# Designing a nanobody against an SseB N-terminal domain protein

The target was the SseB protein N-terminal domain-containing protein from Actinopolyspora, possibly a single domain of it.

Target sequence: MGSVSVGGEVAEAARRLHADECSLAEFLPVFAAGFFYTRTSAESPKLFVADVSSQGCWACVFTTKQRLASHAGECDYLGLSGGEFARFVPADVGLVIDVEDEHAVSLPPSVLAEVATMPLAEEE

Starting nanobody (numbered sequentially, not by an antibody scheme): QVQLVESGGGLVQPGGRLRLSCAASGFTGDIVPMQWYRQSPGTERELVAAIIVRTGYADYGDSVKGRFTISRDNAKTTVYLEMNSLKPEDTATYYCSAWDRDGRYWGRGTQVTVSS

Here is the predicted structure of the unmutated complex.
């Protein structure tokens, strides 16, 4: 059984995706096994979601707590694997991975639905 | 109905140990991330520890690393916070928090008092 934390592997896969050196089908297993952090707040009972007009609603996830903090400042967070996030966010919400990085990746809801059909990694 | 029930708080001397429990019920999905927070009067709630119940992956706040351990039972319905080398500054109400797809839930809290 594999581990759930592969931050550097996600970043390299994102670079390769942007460079057309791998397909989305090759990226998704790396995303599913990766570990990510999203901003939360003690005052908010729901995940933060941005309404990006004609592009729909998106949640930002980050491969490191440092990237989250650079984006949102010191804040509470929720950490999950990519496969867990794909099942966890509302069905009409997409994900943006490392939104301020030069190789940010956007996964629309239809792609997340596909990830949600993949097996979750078991504990080791 | 979702419920989180904390137990195990109490009065303990500095250097002592306590084990807190949080029993979770009523969740409909398999993914239930769980966290411990604490709050002293006049302060903001502080994230103490977090666990991914399904995998056991754990993370800790800086002030408790090396002293506290978060874990879960085999049935993955209860999480624990084992607190060692307790200090007066650990005195707080400790809250369990859990998430499902619909949002976050809180327990009522359990009091931990570390006093000589």
């Amino acid at each position: 059984m594999g581990s759930v934390s592969v931050g550097g592997e996600v970043a390299e896969a994102a670079r390769r995706l942007h460079a057309d050196e791998c397909s989305l089908a090759e990226f998704l297993p790396v995303f599913a096994a990766g570990f990510f952090y999203t901003r939360t707040s003690a005052e908010s009972p729901k995940l933060f979601v941005a309404d990006v007009s004609s592009q729909g609603c998106w949640a930002c996830v980050f491969t490191t707590k440092q990237r989250l903090a650079s984006h949102a400042g010191e804040c509470d967070y929720l950490g999950l694997s990519g496969g867990e996030f794909a099942r966890f966010v509302p069905a009409d919400v997409g994900l943006v991975i490392d939104v301020e990085d030069e190789h940010a990746v956007s996964l629309p809801p239809s792609v997340l639905a596909e990830v949600a059909t993949m097996p979750l990694a078991e504990e080791e | 109905q979702v419920q989180l029930v904390e137990s195990g708080g109490g009065l303990v001397q500095p250097g002592g140990r306590l084990r807190l429990s949080c029993a979770a019920s009523g969740f409909t999905g398999d993914i239930v991330p769980m966290q411990w927070y604490r709050q002293s009067p006049g302060t903001e709630r502080e994230l103490v520890a977090a666990i991914i119940v399904r995998t056991g992956y754990a993370d800790y706040g800086d002030s408790v690393k090396g002293r506290f351990t978060i874990s879960r039972d085999n049935a993955k319905t209860t999480v624990y916070l084992e607190m060692n080398s307790l200090k007066p500054e650990d005195t707080a109400t400790y809250y369990c928090s859990a998430w499902d797809r619909d949002g976050r839930y809180w327990g009522r809290g359990t009091q931990v008092t570390v006093s000589s």

Every structure and outcome here came from computation, not laboratory measurement.

## CDR1 and CDR3

Once Gly29→Asp/Pro33→Ile was made in CDR1, the binder was predicted to grip the target far more loosely than the incumbent, then the starting design. Gly29 had made no stable contact, whereas Pro33 lay against target Leu78 and Phe88. The variant could not be placed reliably, and either substitution might have been responsible.

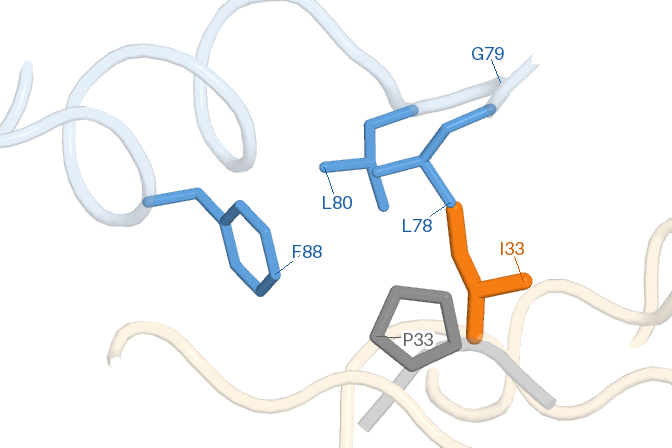
Pro33→Ile overlaid on the earlier pose near target Leu78 and Phe88, with the old side chain gray, the new orange and target residues blue. Dashes in these pictures mark polar contacts in a single prediction; only those that persist from model to model count as bonds in the text.

In this model, Arg104→Gln in CDR3 appeared to leave the binder much worse at binding. Arg104 had rested against target Pro45 and shared a backbone hydrogen bond with it. Glutamine retains those backbone groups, so the variant's uncertain placement suggested that arginine's length or charge mattered.

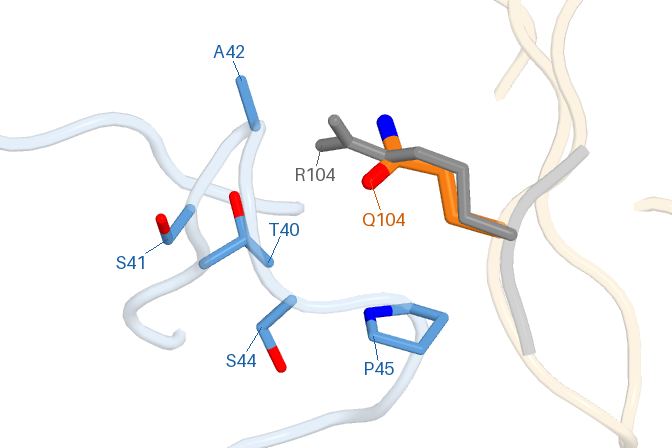
Arg104→Gln overlaid on the earlier pose near target Ser41 and Pro45.

Our model suggested that Asp100→Tyr/Arg101→Phe in CDR3 severely hindered recognition. Asp100 had only grazed target Phe88, while Arg101 met target Pro90 and hydrogen-bonded to the Val89 backbone. No dependable binding geometry emerged, perhaps because two aromatic rings suited this loop poorly.

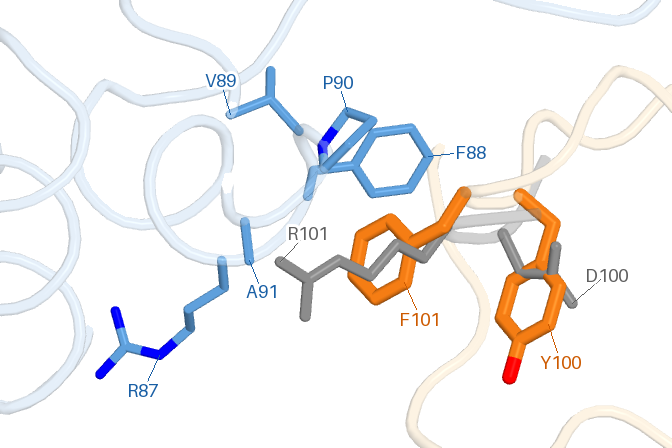
Asp100→Tyr/Arg101→Phe overlaid on the earlier pose near target Phe88, Val89 and Pro90.

For Ile31→Met/Asp100→Asn, the takeaway was that predicted binding deteriorated sharply. In CDR1, Ile31 had nestled against target Glu84, Arg87 and Phe88. The variant exchanged that branched side chain for a flexible one and removed a CDR3 charge, but its position was too uncertain to show which mattered.

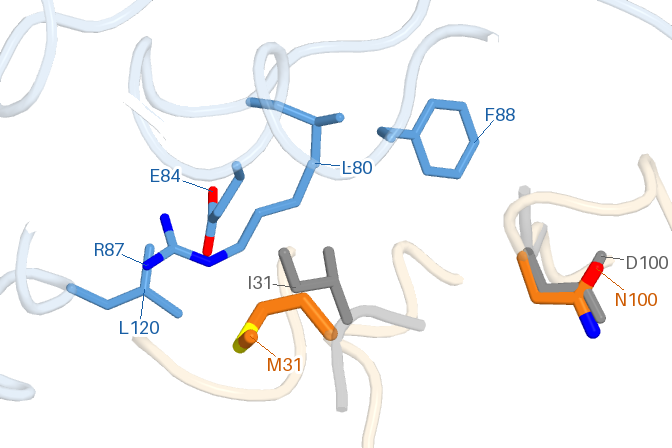
Ile31→Met/Asp100→Asn near target Glu84, Arg87 and Phe88.

## CDR2 and the contacts around it

Following Arg54→Tyr in CDR2, predicted binding was greatly reduced. Arg54 had formed a salt bridge with target Glu84, leaned on Leu120 and hydrogen-bonded to the Ala121 backbone. Tyrosine cannot supply that positive charge, which may explain why the variant found no convincing fit.

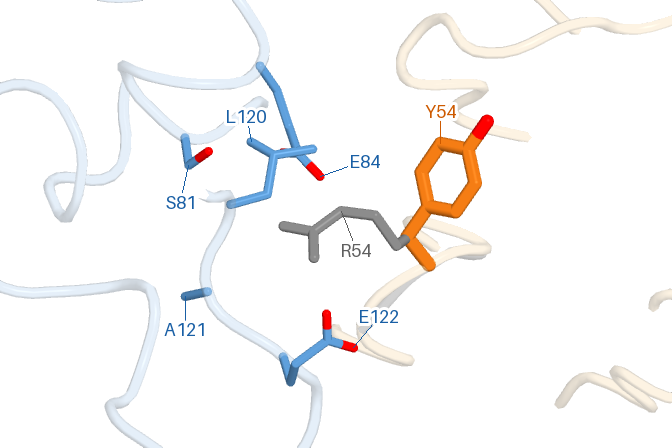
Arg54→Tyr overlaid on the earlier pose near target Glu84, Leu120 and Ala121.

With Gln35→Met in CDR1, the binder was expected to hold the target far less tightly than the incumbent. Gln35 had hydrogen-bonded to the backbone of target Tyr77. Methionine is similar in size but lacks the amide, a possible reason the modelled complex became unreliable.

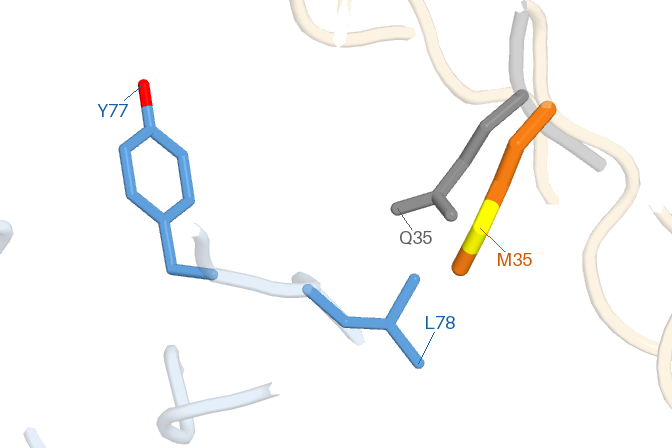
Gln35→Met near target Tyr77 and Leu78.

In this model, Pro33→Ser/Tyr57→Leu appeared to make the binder much poorer at binding, with no trustworthy orientation. Pro33 had covered target Leu78 and Phe88, and Tyr57 in CDR2 had lain against target Phe35. Two nonpolar contacts were altered together, so neither could be singled out.

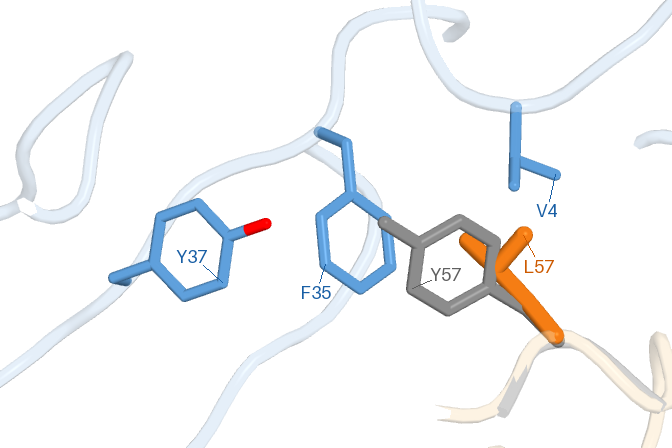
Tyr57→Leu overlaid on the earlier pose near target Phe35 and Tyr37.

Our model suggested that Arg104→Asn strongly impaired recognition. Like glutamine, this shorter, neutral amide left the placement unresolved, again pointing to a role for the arginine side chain beside target Pro45.

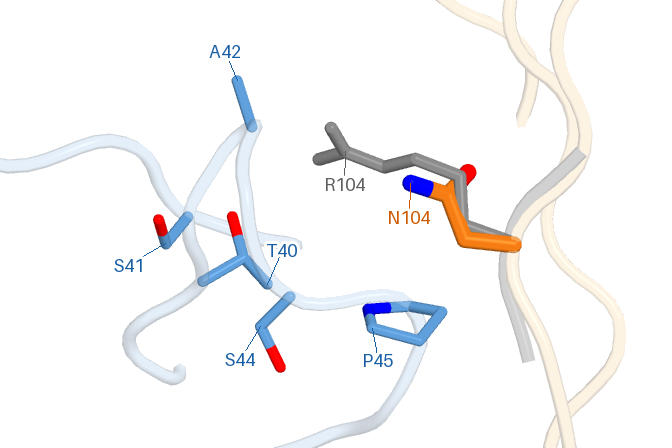
Arg104→Asn overlaid on the earlier pose near target Ser41 and Pro45.

The takeaway for Tyr57→Arg was that computed binding improved, and this variant became the incumbent. Arginine lay against target Phe35 as tyrosine had. Elsewhere, binder Asp102 gained a hydrogen bond through its backbone to target Lys46, while binder Ile52 stopped packing against target Leu80. Arginine can pair favorably with aromatic rings, but the contacts did not clearly explain the gain.

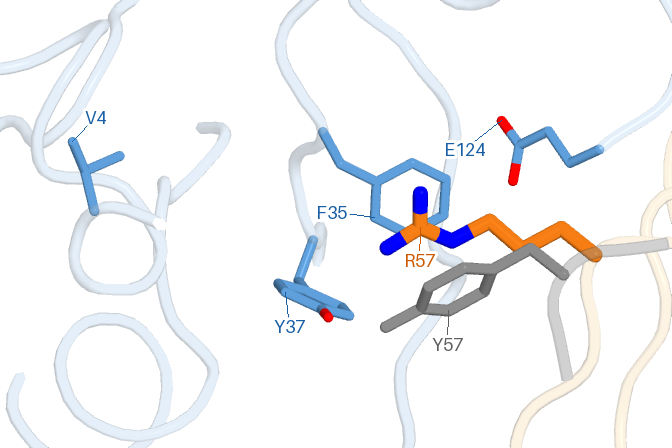
Tyr57→Arg near target Phe35 and Tyr37.

Following Arg104→Gln on this new background, predicted binding fell steeply. In the incumbent, Arg104 hydrogen-bonded to the backbone of target Ser41 besides engaging Pro45. With glutamine, the binder again could not be positioned with any certainty.

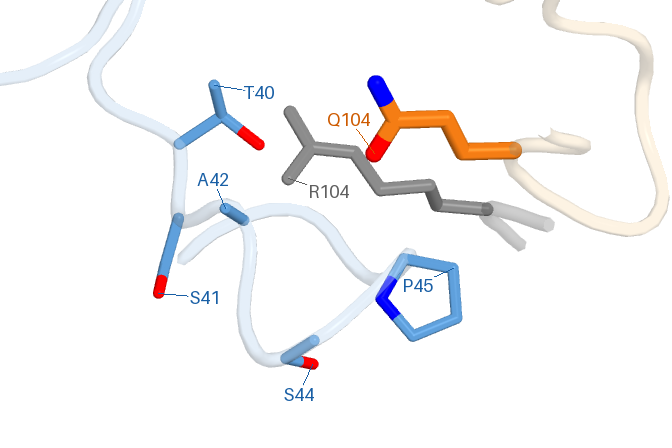
Arg104→Gln near target Ser41 and Pro45.

Once Gln35→Gly was made, the binder was predicted to grip far more loosely than the incumbent. Gln35 had by then only brushed target Tyr77 and Leu78, and glycine kept no lasting contact. Binder Ile52 regained target Leu80 and binder Arg57 paired with target Glu84. However, binder Arg54 lost its Glu84 salt bridge and approached the like-charged target Arg87, and binder Asp59 lost its bridge to target Lys65. Gln35 may therefore have helped align the wider interface.

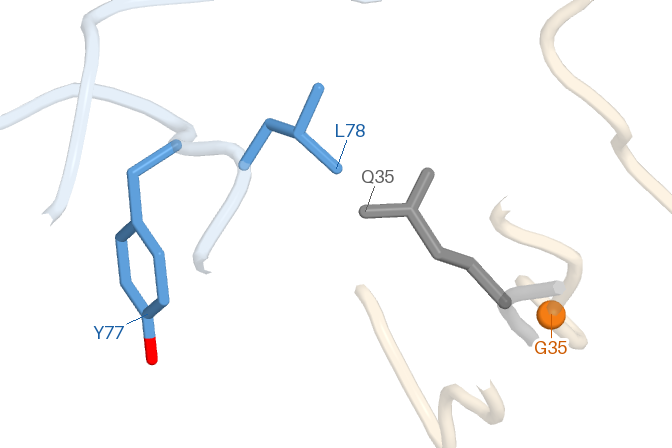
Gln35→Gly near target Tyr77 and Leu78.

In this model, Thr55→Glu/Arg104→Gln appeared to weaken binding greatly, leaving the arrangement of the complex in doubt. Thr55 in CDR2 had shared a backbone hydrogen bond with target Glu124. A glutamate might be repelled by that acidic tail, but Arg104→Gln alone had already been as damaging.

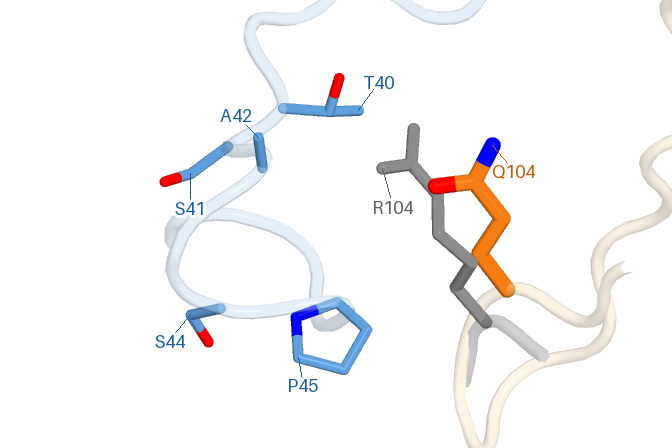
Arg104→Gln near target Thr40, Ser41 and Pro45.

## The target's strands and neighboring loops

Our model suggested that Pro33→Trp/Ile52→Thr enhanced recognition, and this variant became the incumbent. Where Pro33 had packed only against target Leu78, tryptophan spread across Tyr77, Leu78 and Gly79 and hydrogen-bonded to the Tyr77 backbone. Ile52 had skimmed target Gly79, Leu80 and Glu84, whereas threonine settled against target Phe35. Binder Arg54 added packing against target Glu84 and binder Arg101 bonded to the target Phe88 backbone, although binder Trp99 lost Phe88. A broad ring plausibly suited this strand, with the smaller threonine making room, but neither substitution was tested alone.

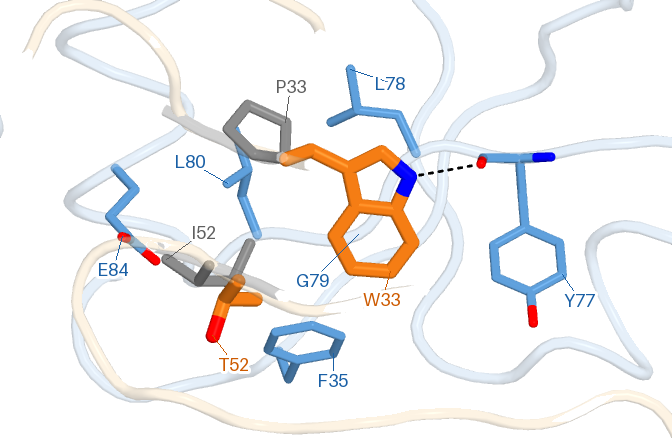
Pro33→Trp/Ile52→Thr near target Phe35, Tyr77, Leu78 and Gly79.

For Thr55→Leu/Arg57→Gly, the takeaway was that predicted binding deteriorated. Leucine, like threonine, made only glancing contact with the target's tail, while glycine gave up the packing against target Phe35. Uncovering that ring may have outweighed new contacts from binder Asp59 to target Lys65 and binder Arg104 to target Ser41.

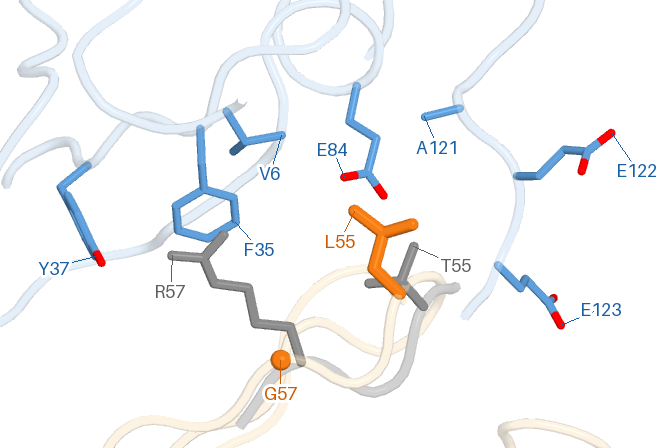
Thr55→Leu/Arg57→Gly near target Phe35, Glu84 and Glu123.

Following Thr55→Asn/Arg57→Met, modelled binding was reduced. Methionine preserved the contact with target Phe35, and asparagine scarcely reached the target. Binder Arg54 lost its salt bridge to target Glu84 and packed against Glu123, while binder Arg104 switched its hydrogen bond from target Thr40 to Ser41. Covering Phe35 seemed insufficient by itself, though the two substitutions could not be separated.

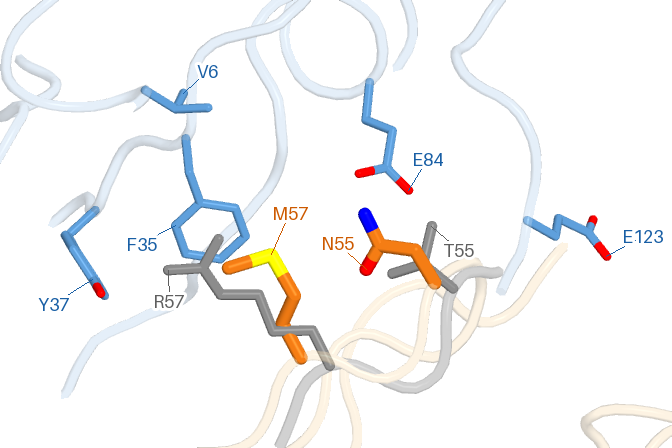
Thr55→Asn/Arg57→Met near target Phe35, Glu84 and Glu123.

With Arg104→Gly, the binder was expected to grip more loosely than the incumbent. The hydrogen bonds to target Thr40 and Pro45 disappeared, leaving only a faint touch on Pro45. Gains elsewhere, including a salt bridge from binder framework Arg45 to target Asp76, did not compensate. The decline was milder than with the amides, though on a different background.

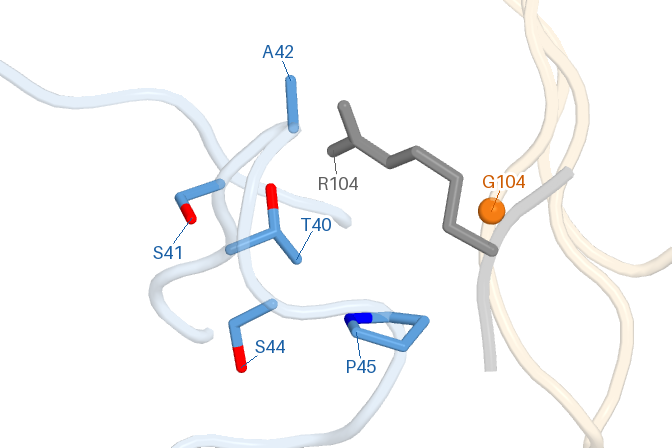
Arg104→Gly near target Thr40 and Pro45.

In this model, Trp33→Asp/Asp102→Gly appeared to leave the binder worse at binding. Aspartate kept only target Leu78, surrendering tryptophan's wider coverage and its hydrogen bond. Position 102 in CDR3 was marginal to the interface before and after. Nearby contacts shifted both ways, with binder Trp99 regaining target Phe88 and binder Arg101 losing its bond there. Loss of the large ring was the likelier cause, although a glycine could also have loosened CDR3.

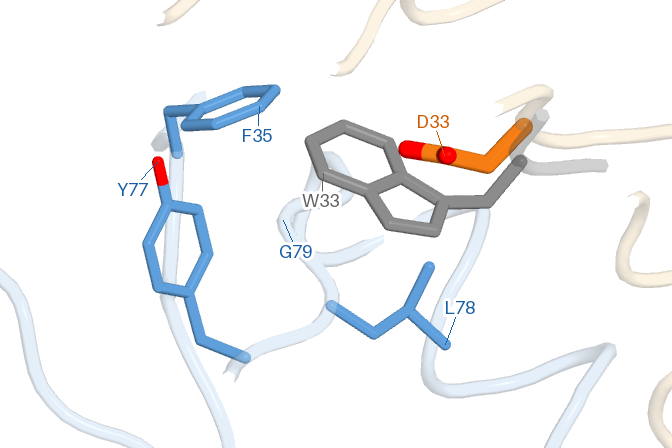
Trp33→Asp near target Tyr77, Leu78 and Gly79.

Our model suggested that Arg54→Tyr/Thr55→Val greatly hindered recognition. Tyrosine retained target Leu120 but lost the Glu84 salt bridge and the Ala121 hydrogen bond, while valine remained peripheral. Together with the earlier single substitution, this implied that nonpolar packing could not replace arginine's polar contacts.

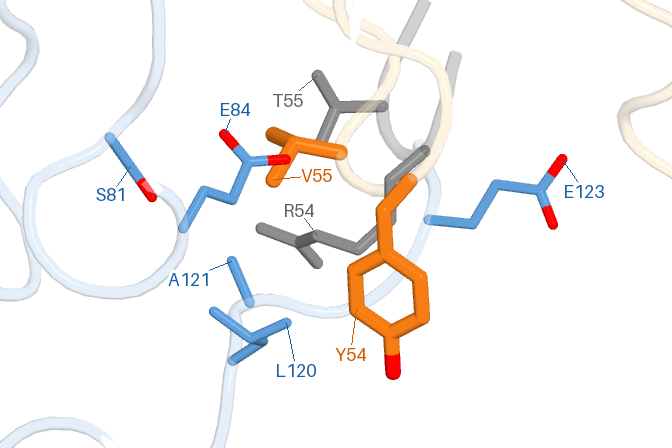
Arg54→Tyr/Thr55→Val near target Glu84, Leu120 and Ala121.

## What this target wants from a binder

The best design carried Pro33→Trp/Ile52→Thr/Tyr57→Arg. It was predicted to bind far better than the starting design, and its interface was modelled with confidence.

Final sequence: QVQLVESGGGLVQPGGRLRLSCAASGFTGDIVWMQWYRQSPGTERELVAAITVRTGRADYGDSVKGRFTISRDNAKTTVYLEMNSLKPEDTATYYCSAWDRDGRYWGRGTQVTVSS

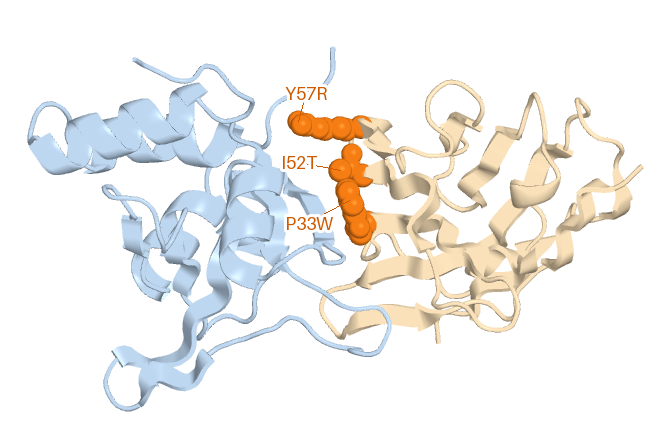
The final complex, with the target pale blue, the binder pale orange and side chains that differ from the start as orange spheres.

The predictions favored a broad aromatic side chain at binder position 33, covering target Tyr77 to Gly79, together with a small threonine at 52 beside target Phe35. They also favored arginine at three binder positions: 54 for target Glu84 and the Ala121 backbone, 57 against target Phe35, and 104 along the loop from target Thr40 to Pro45. Binder Arg101 bonded to the backbone of target Arg87 to Val89, though it was never varied alone.

Other binder contacts went untested: Trp99 against target Thr40, Pro45, Lys46 and Leu78; Val32 against target Leu80 and Phe88; and Asp59 with target Lys65 and Tyr77. Framework residues Tyr37, Leu47 and Trp106 met target Asp76, Tyr77 and Ala42, respectively.

The predictions argued against removing the charge at binder position 54, shortening Arg104, or replacing Gln35 with methionine or glycine, however slight its direct contact looked. Variants with a small residue at 33 or a neutral replacement for Arg57 also fared worse, though always alongside another substitution.